Shaping a minibinder against a halobacterial ABM domain

The binder covers a stretch of beta sheet on its target, an ABM domain-containing protein from Halobacteria. Aliphatic and aromatic side chains fill the middle of this surface, bordered by polar and charged groups and the target's N-terminus.

The target sequence: MADVVLLKQRVEPGKTDQLREWMAELRSRRDEAVETLQHEGLYTEASFVESRADGTFLLTFLEAEDIDRAFEAYESSTHELDREHREVLDEVLADVQPERNIEVLAEVQPERNIELLYQVTNPERP

The starting binder, 63 residues long: MTEEDYEKAKEYADKLKEKLEKEEDEENKRIIKILYIALYFAYEYGVEINKEFLEKAEEIIKK

Structure prediction before any mutation:
Amino acid sequence: MADVVLLKQRVEPGKTDQLREWMAELRSRRDEAVETLQHEGLYTEASFVESRADGTFLLTFLEAEDIDRAFEAYESSTHELDREHREVLDEVLADVQPERNIEVLAEVQPERNIELLYQVTNPERP
Amino acid sequence: MTEEDYEKAKEYADKLKEKLEKEEDEENKRIIKILYIALYFAYEYGVEINKEFLEKAEEIIKK
């Protein structure tokens, strides 16, 4: 069975528009995004912004046969898109450890708003 | 995934949440959480996932 992880990372105050601009850039560079996703061994990657009273968060859904290997491949990638991605996230995300596999987000709360920003799927996935 | 598969994802996610509340084994809890995240995001946001997540969820629900 493939594995799934949901990452939650706090966005620095005032950086949400910059994050949105980057996600729009990713959508416009789909061929490169598919290439890096295939090199990383990911089946699906989806990014969301969550708006809460206590802050703004980037949620990242990842599906892969081996999530740890996918992380290692991303961190060591020399592909220009991956380098740019890491640079943007270093600037827009708070300098804290991401939370993994957060609690289920099924709860409906008026102050919680989650928006899909970006999704790419490996066209050769099983 | 078909429209029918996304409808099943909602049903199975709801049932897995109930199972999770009663599950005591940590490895089983981990598996149920993974399935729940995958199915919930597929249903709620249209995320593309492997259909094997539906098959595995069904096995757990029917036990």

The binder lays its second helix across target L6, F48 and F61. The following loop hydrogen bonds to target T44, E63 and Q119, and the third helix meets target M1, A2 and V4. All structures and outcomes here come from computational predictions, not measurements. Each variant is made from, and compared with, the parent sequence, meaning the best design so far. Mutations always refer to the binder.

What happens when Y40Q is combined with N50E? Y40, in the second helix, rests against target L105, and loop residue N50 has a backbone hydrogen bond with target E63. Predicted binding is reduced, and the parent sequence stays. The binder cannot be placed reliably, so its new contacts are unknown. A glutamate near target E63 might be repelled, but losing the tyrosine could also matter.

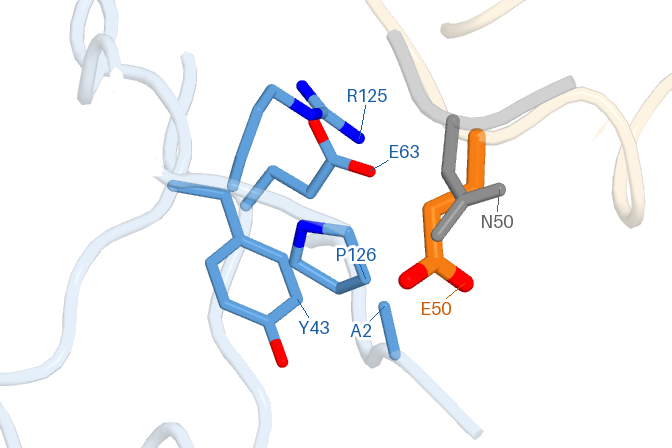
N50E near target A2, Y43, E63, R125 and P126, with the old side chain gray, the new one orange and target residues blue. Throughout, dashed lines are the polar contacts of just the one model drawn; only those that persist from model to model count as bonds in the text.

What does N50S alone do to that same link with target E63? The modelled interface improves, and S50 enters the parent sequence. Serine keeps the backbone hydrogen bond and adds hydrogen bonds to target E63 and R125. Its small, neutral side chain probably suits this charged corner because a hydroxyl can both donate and accept.

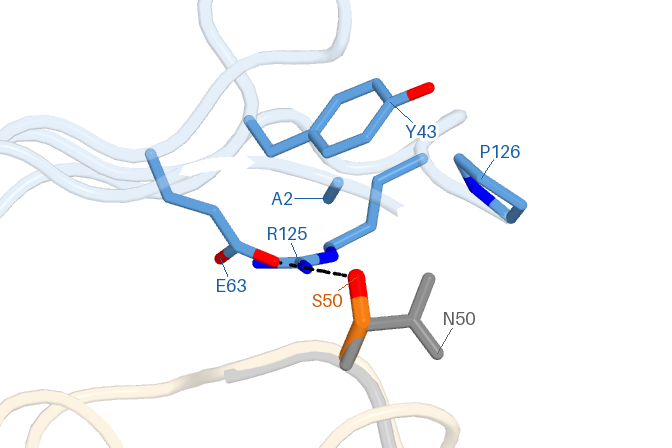
N50S with target A2, Y43, E63, R125 and P126.

How does the second helix respond to I34V and F41V? I34 only grazes target D3, V4 and I102, while F41 lies against target L6, F48 and F61. The calculation disfavors the pair, which is dropped. V41 still reaches both target phenylalanines but not L6, and V34 remains marginal. Valine may fill the hydrophobic patch too sparsely, though the mutations cannot be judged separately.

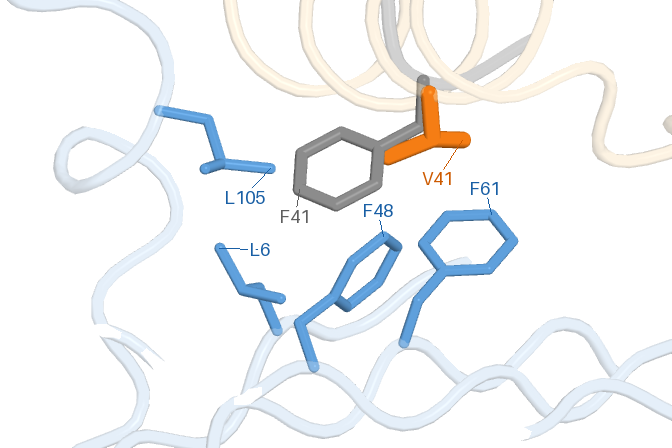
F41V with target L6, F48, F61 and L105.

What about larger side chains, through F41W and G46Q? F41 covers target L6, F48 and F61, and G46 in the loop just brushes target Q119. This variant is a poorer predicted binder and is set aside. Both new residues keep the old partners, and binder V47 gains target A46, so the contacts do not explain the result.

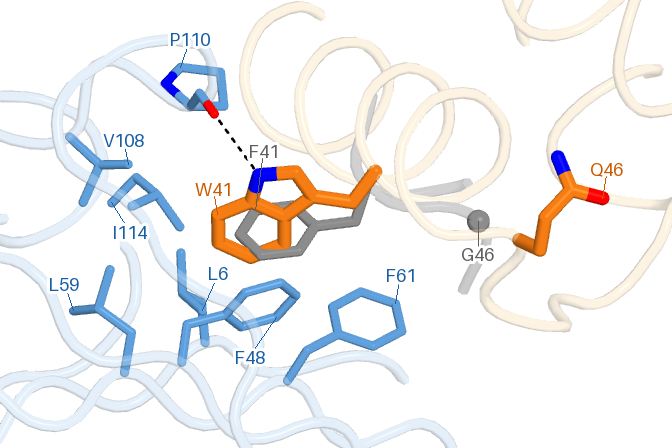
F41W and G46Q with target L6, F48, L59, F61 and I114.

What follows from I34E together with E52D? I34 sits loosely by target D3, V4 and I102. E52, in the third helix, touches target M1, hydrogen bonds to the backbone of target A2 and lies near the like-charged target E65. Predicted binding is essentially unchanged, so the parent sequence stays. E34 contacts target V4 and hydrogen bonds to its backbone, but approaches the negative target D3, while D52 has no stable partner. Gains and losses may cancel.

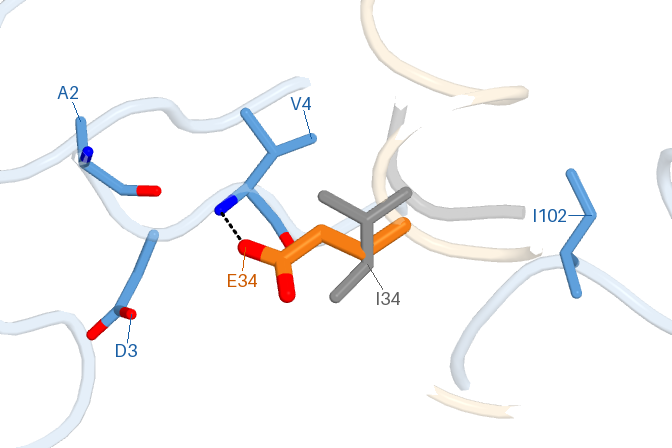
I34E with target A2, D3, V4 and I102.

How do I34Q and F53L fare together? I34 has only its glancing contacts, whereas F53 in the third helix meets target M1, A2, V4 and E63. The result is a predicted gain, and both mutations are carried forward. Q34 settles against target M1 and V4, and L53 keeps all the former partners except A2. Binder I31 now reaches target M1, and binder A38 reaches target V4 and F61, although the loop loses its contact with target T121 and the bond from S50 to target R125. The pair may let the second helix sit closer.

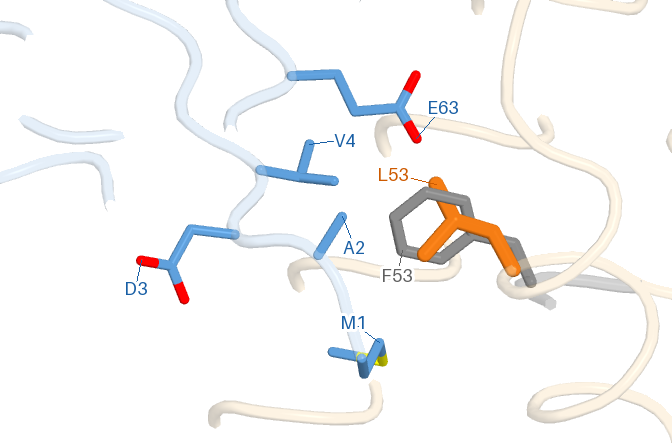
F53L with target M1, A2, D3, V4 and E63.

What is the effect of K33F with Y45N? Both are in the second helix, K33 against target L105 and Y45 against target F48 and I114. The modelled interface deteriorates sharply, and neither is kept. F33 touches target N101 and I102 instead, N45 retains only target F48, and binder E52 loses its bond to target A2. Taking a ring away from a hydrophobic patch is a plausible cause, though K33F may contribute.

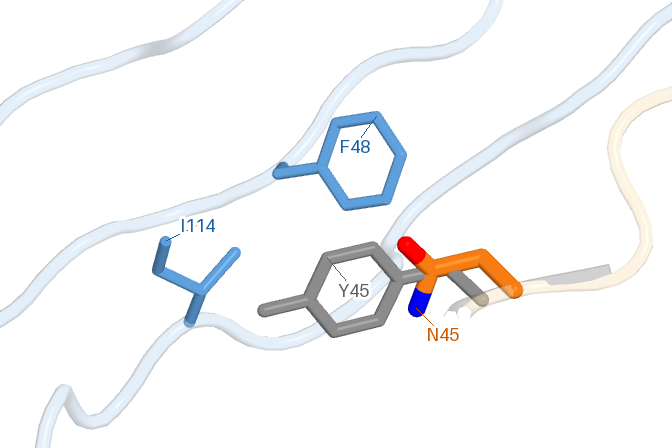
Y45N with target F48 and I114.

What if E52L accompanies L53F, which restores the earlier phenylalanine? E52 hydrogen bonds to the backbone of target M1 and A2, and L53 touches target M1, V4 and E63. There is a large predicted loss, so the parent sequence stands. L52 finds no lasting contact, F53 exchanges target M1 for A2, and binder I31, L35 and A38 lose contacts with target M1 or V4. A leucine side chain cannot hydrogen bond, and the hold on the N-terminus appears to loosen.

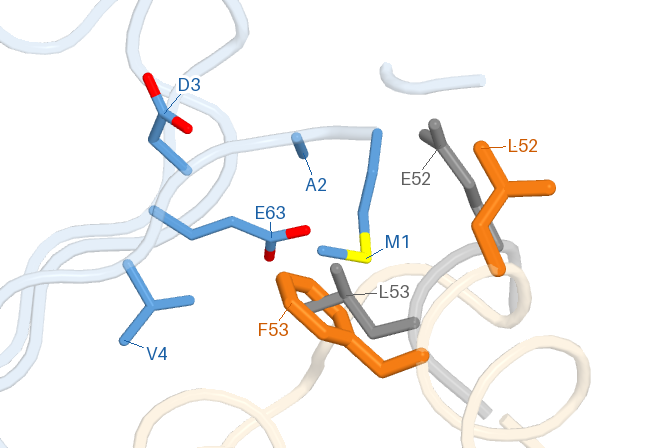
L53F and E52L with target M1, A2, D3, V4 and E63.

How does the center of the interface take I37Q and F41I? I37 contacts target F61, N101 and L105, and F41 spans target L6, F48 and F61. The calculation has no clear preference, and the variant is not adopted. Each new residue rests only on target L6. Binder V47 picks up target A46 and Q119, and binder E48 regains target T121, perhaps offsetting contacts lost here and at target M1 and R125.

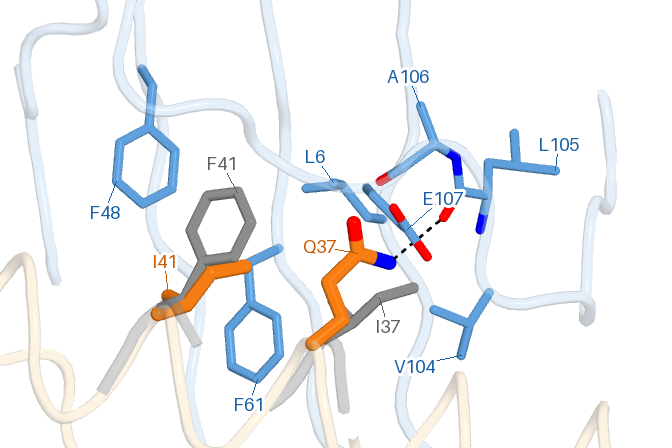
I37Q and F41I with target L6, F48, F61, V104 and L105.

What comes of F41G, which removes the side chain facing target L6, F48 and F61? Predicted binding is greatly reduced, and F41 stays. Glycine hardly reaches target F48, and the second helix loses contacts with target M1 and V4, despite gains elsewhere. This position seems to need hydrophobic bulk, which isoleucine could still supply. Glycine may also destabilize the helix.

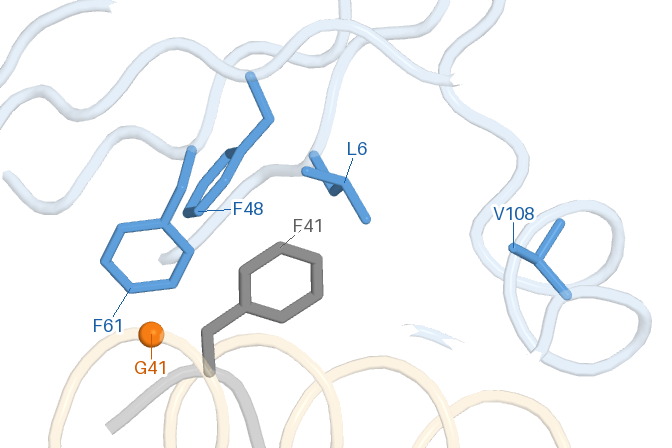
F41G with target L6, F48, F61 and V108.

Do L20I and E44D, at the rim, make a difference? L20 in the first helix skims target L105, and E44 in the second skims target P110. The variant is disfavored by the calculation and discarded. Neither new residue holds a contact, and binder E52 loses its bond to target A2. The cause may be indirect, since both replacements are less inclined to form helices.

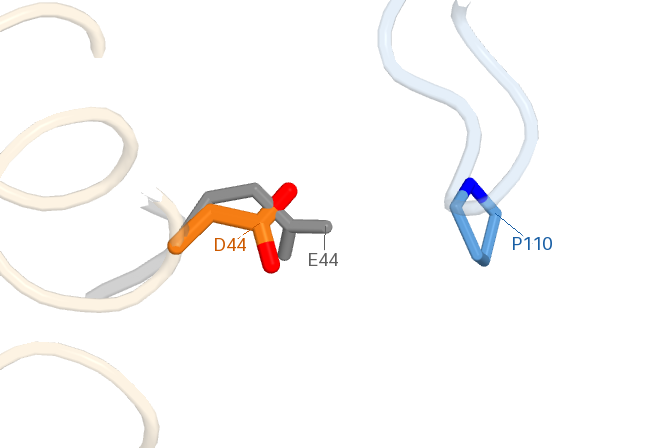
E44D with target P110.

What do the valines of I49V and L53V bring? Loop residue I49 leans on target F61 and has a backbone hydrogen bond with target R125, while L53 meets target M1, V4 and E63. They bring a predicted loss and are not retained. V49 keeps target F61 but loses the hydrogen bond, and V53 only grazes target E63. Valine is probably too short at one or both sites.

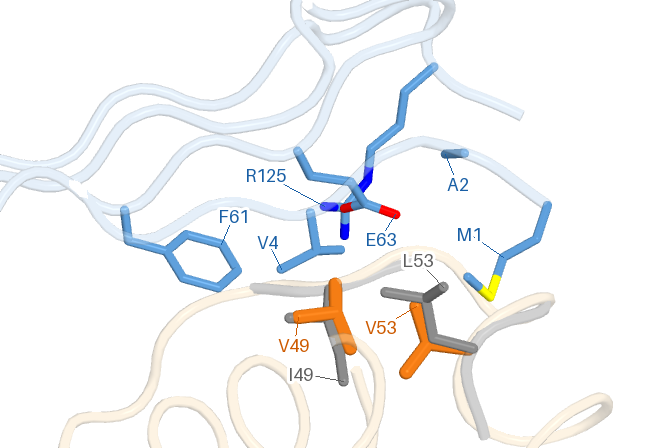
I49V and L53V with target M1, A2, V4, F61, E63 and R125.

How does Q34F behave where glutamine lies against target M1 and V4? It gives a much poorer predicted binder, so Q34 remains. The ring touches the same residues, but binder I31 and L35 lose target M1, and binder I37 loses target L105. New contacts elsewhere with target A2 and R125 do not compensate. The rigid ring may prop the helix away from the surface.

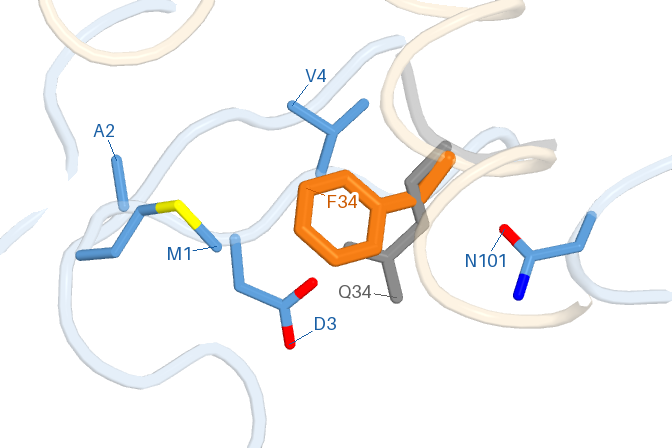
Q34F with target M1, A2, D3, V4 and N101.

Where do E44W and I49E lead? E44 is at the edge of contact with target P110, while I49 engages target F61 and R125. Predicted binding falls steeply, and the parent sequence is kept. No dependable placement emerges from which to read contacts. A charge against target F61 and near target E63 would probably be costly, although the tryptophan may share responsibility.

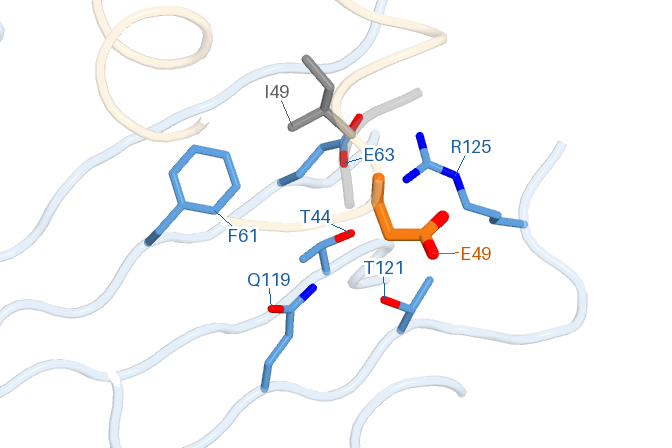
I49E with target T44, F61, E63, Q119, T121 and R125.

What about I49L, which changes only the branching of the residue beside target F61 and R125? The modelled interface deteriorates, leaving I49 in place. Leucine still touches target F61, but binder positions 48 and 49 both lose their backbone hydrogen bonds with target R125. Isoleucine's shape may help hold the loop in position for those bonds.

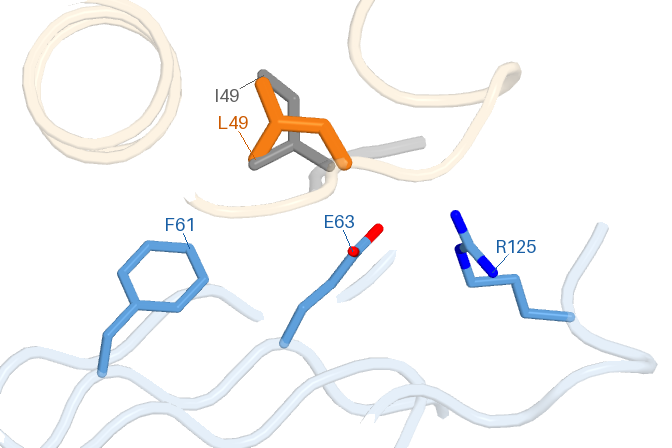
I49L with target F61, E63 and R125.

How does I49F combine with E52D? I49 links the loop to target F61 and R125, and E52 bonds to the backbone of target M1 and A2. Predicted binding is reduced, and both are dropped. F49 makes only faint contact with target T44, E63 and R125, and D52 has no consistent partner. Binder F41 also loses target F61, and binder E48 its backbone bond with target R125. The ring may fit the loop poorly, though its effect is not isolated.

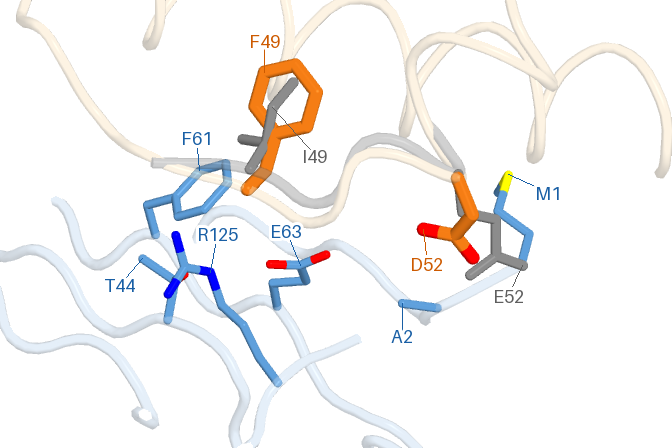
I49F and E52D with target M1, A2, T44, F61, E63 and R125.

What results from S50N with E52R? S50 hydrogen bonds to target E63, and E52 to the target's N-terminal backbone. The calculation strongly disfavors this variant, and the parent sequence holds. N50 bonds to the backbone of target P126 instead of E63, R52 makes no persistent contact, and binder E48 loses its salt bridge with target R125. Giving up these neighboring polar attachments together probably accounts for the size of the effect.

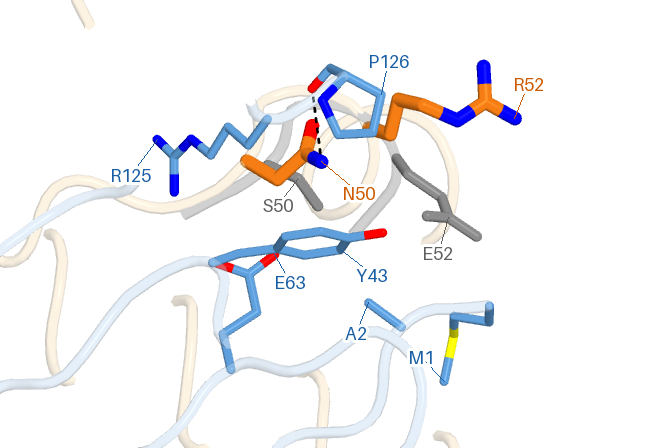
S50N and E52R with target M1, A2, Y43, E63, R125 and P126.

What does I37Y change, where isoleucine meets target F61, N101 and L105? The outcome is a predicted loss, and I37 is retained. Tyrosine lies against target L6 and V104 instead. Hydrogen bonds appear elsewhere, to target I114 and R125, but binder I31, L35 and A38 lose contacts with target M1 or V4. As at position 34, a large ring may displace the helix.

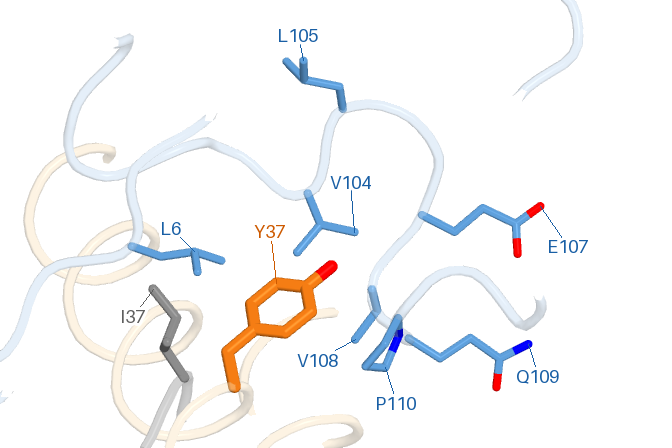
I37Y with target L6, V104, L105, E107 and V108.

How do Y45F and E48D compare with the residues they replace? Y45 lies on target F48 and I114. E48 has backbone hydrogen bonds with target T44, Q119 and R125, plus a salt bridge to that arginine. Predicted binding is improved, and both mutations are kept. All those interactions persist, and binder S50 now touches target R125. A shorter acid may draw the arginine toward the loop, or phenylalanine may better suit the nonpolar patch, but such similar contacts cannot settle which.

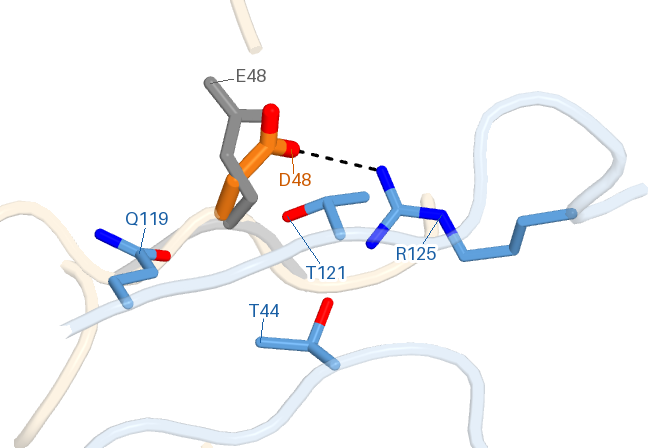
E48D with target T44, Q119, T121 and R125.

This last variant is the best overall and a far better predicted binder than the starting design. It carries I34Q, Y45F, E48D, N50S and F53L, and its interface is modelled with confidence.

The final sequence: MTEEDYEKAKEYADKLKEKLEKEEDEENKRIIKQLYIALYFAYEFGVDISKELLEKAEEIIKK

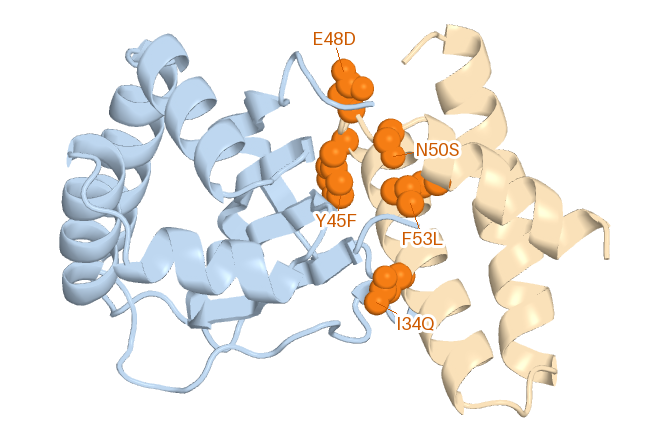
The whole final complex, with the target pale blue, the binder pale orange and side chains that differ from the start as orange spheres.

Against this target, the predictions favor a helix that lays closely fitting hydrophobic side chains on the sheet. Binder I37 and A38 cover target V4 and F61, binder F41 covers target L6, F48 and F61, and binder F45 covers target F48 and I114. There is some latitude, since Q37 with I41 is roughly neutral. In the loop, the predictions favor an acid at 48 for target R125, isoleucine at 49 against target F61, and serine at 50 for target E63. Around the target's N-terminus, they favor binder Q34, which in the final model hydrogen bonds to the backbone of target V4, together with leucine at 53 and a glutamate at 52 long enough to reach the backbone of target M1 and A2.

Single mutations argue for avoiding aromatic rings at binder positions 34 and 37, glycine at 41 and leucine at 49. With less certainty, because they come in pairs of mutations, the predictions also disfavor asparagine at 45, valine, glutamate or phenylalanine at 49, glutamate at 50, leucine or arginine at 52, and valine at 53.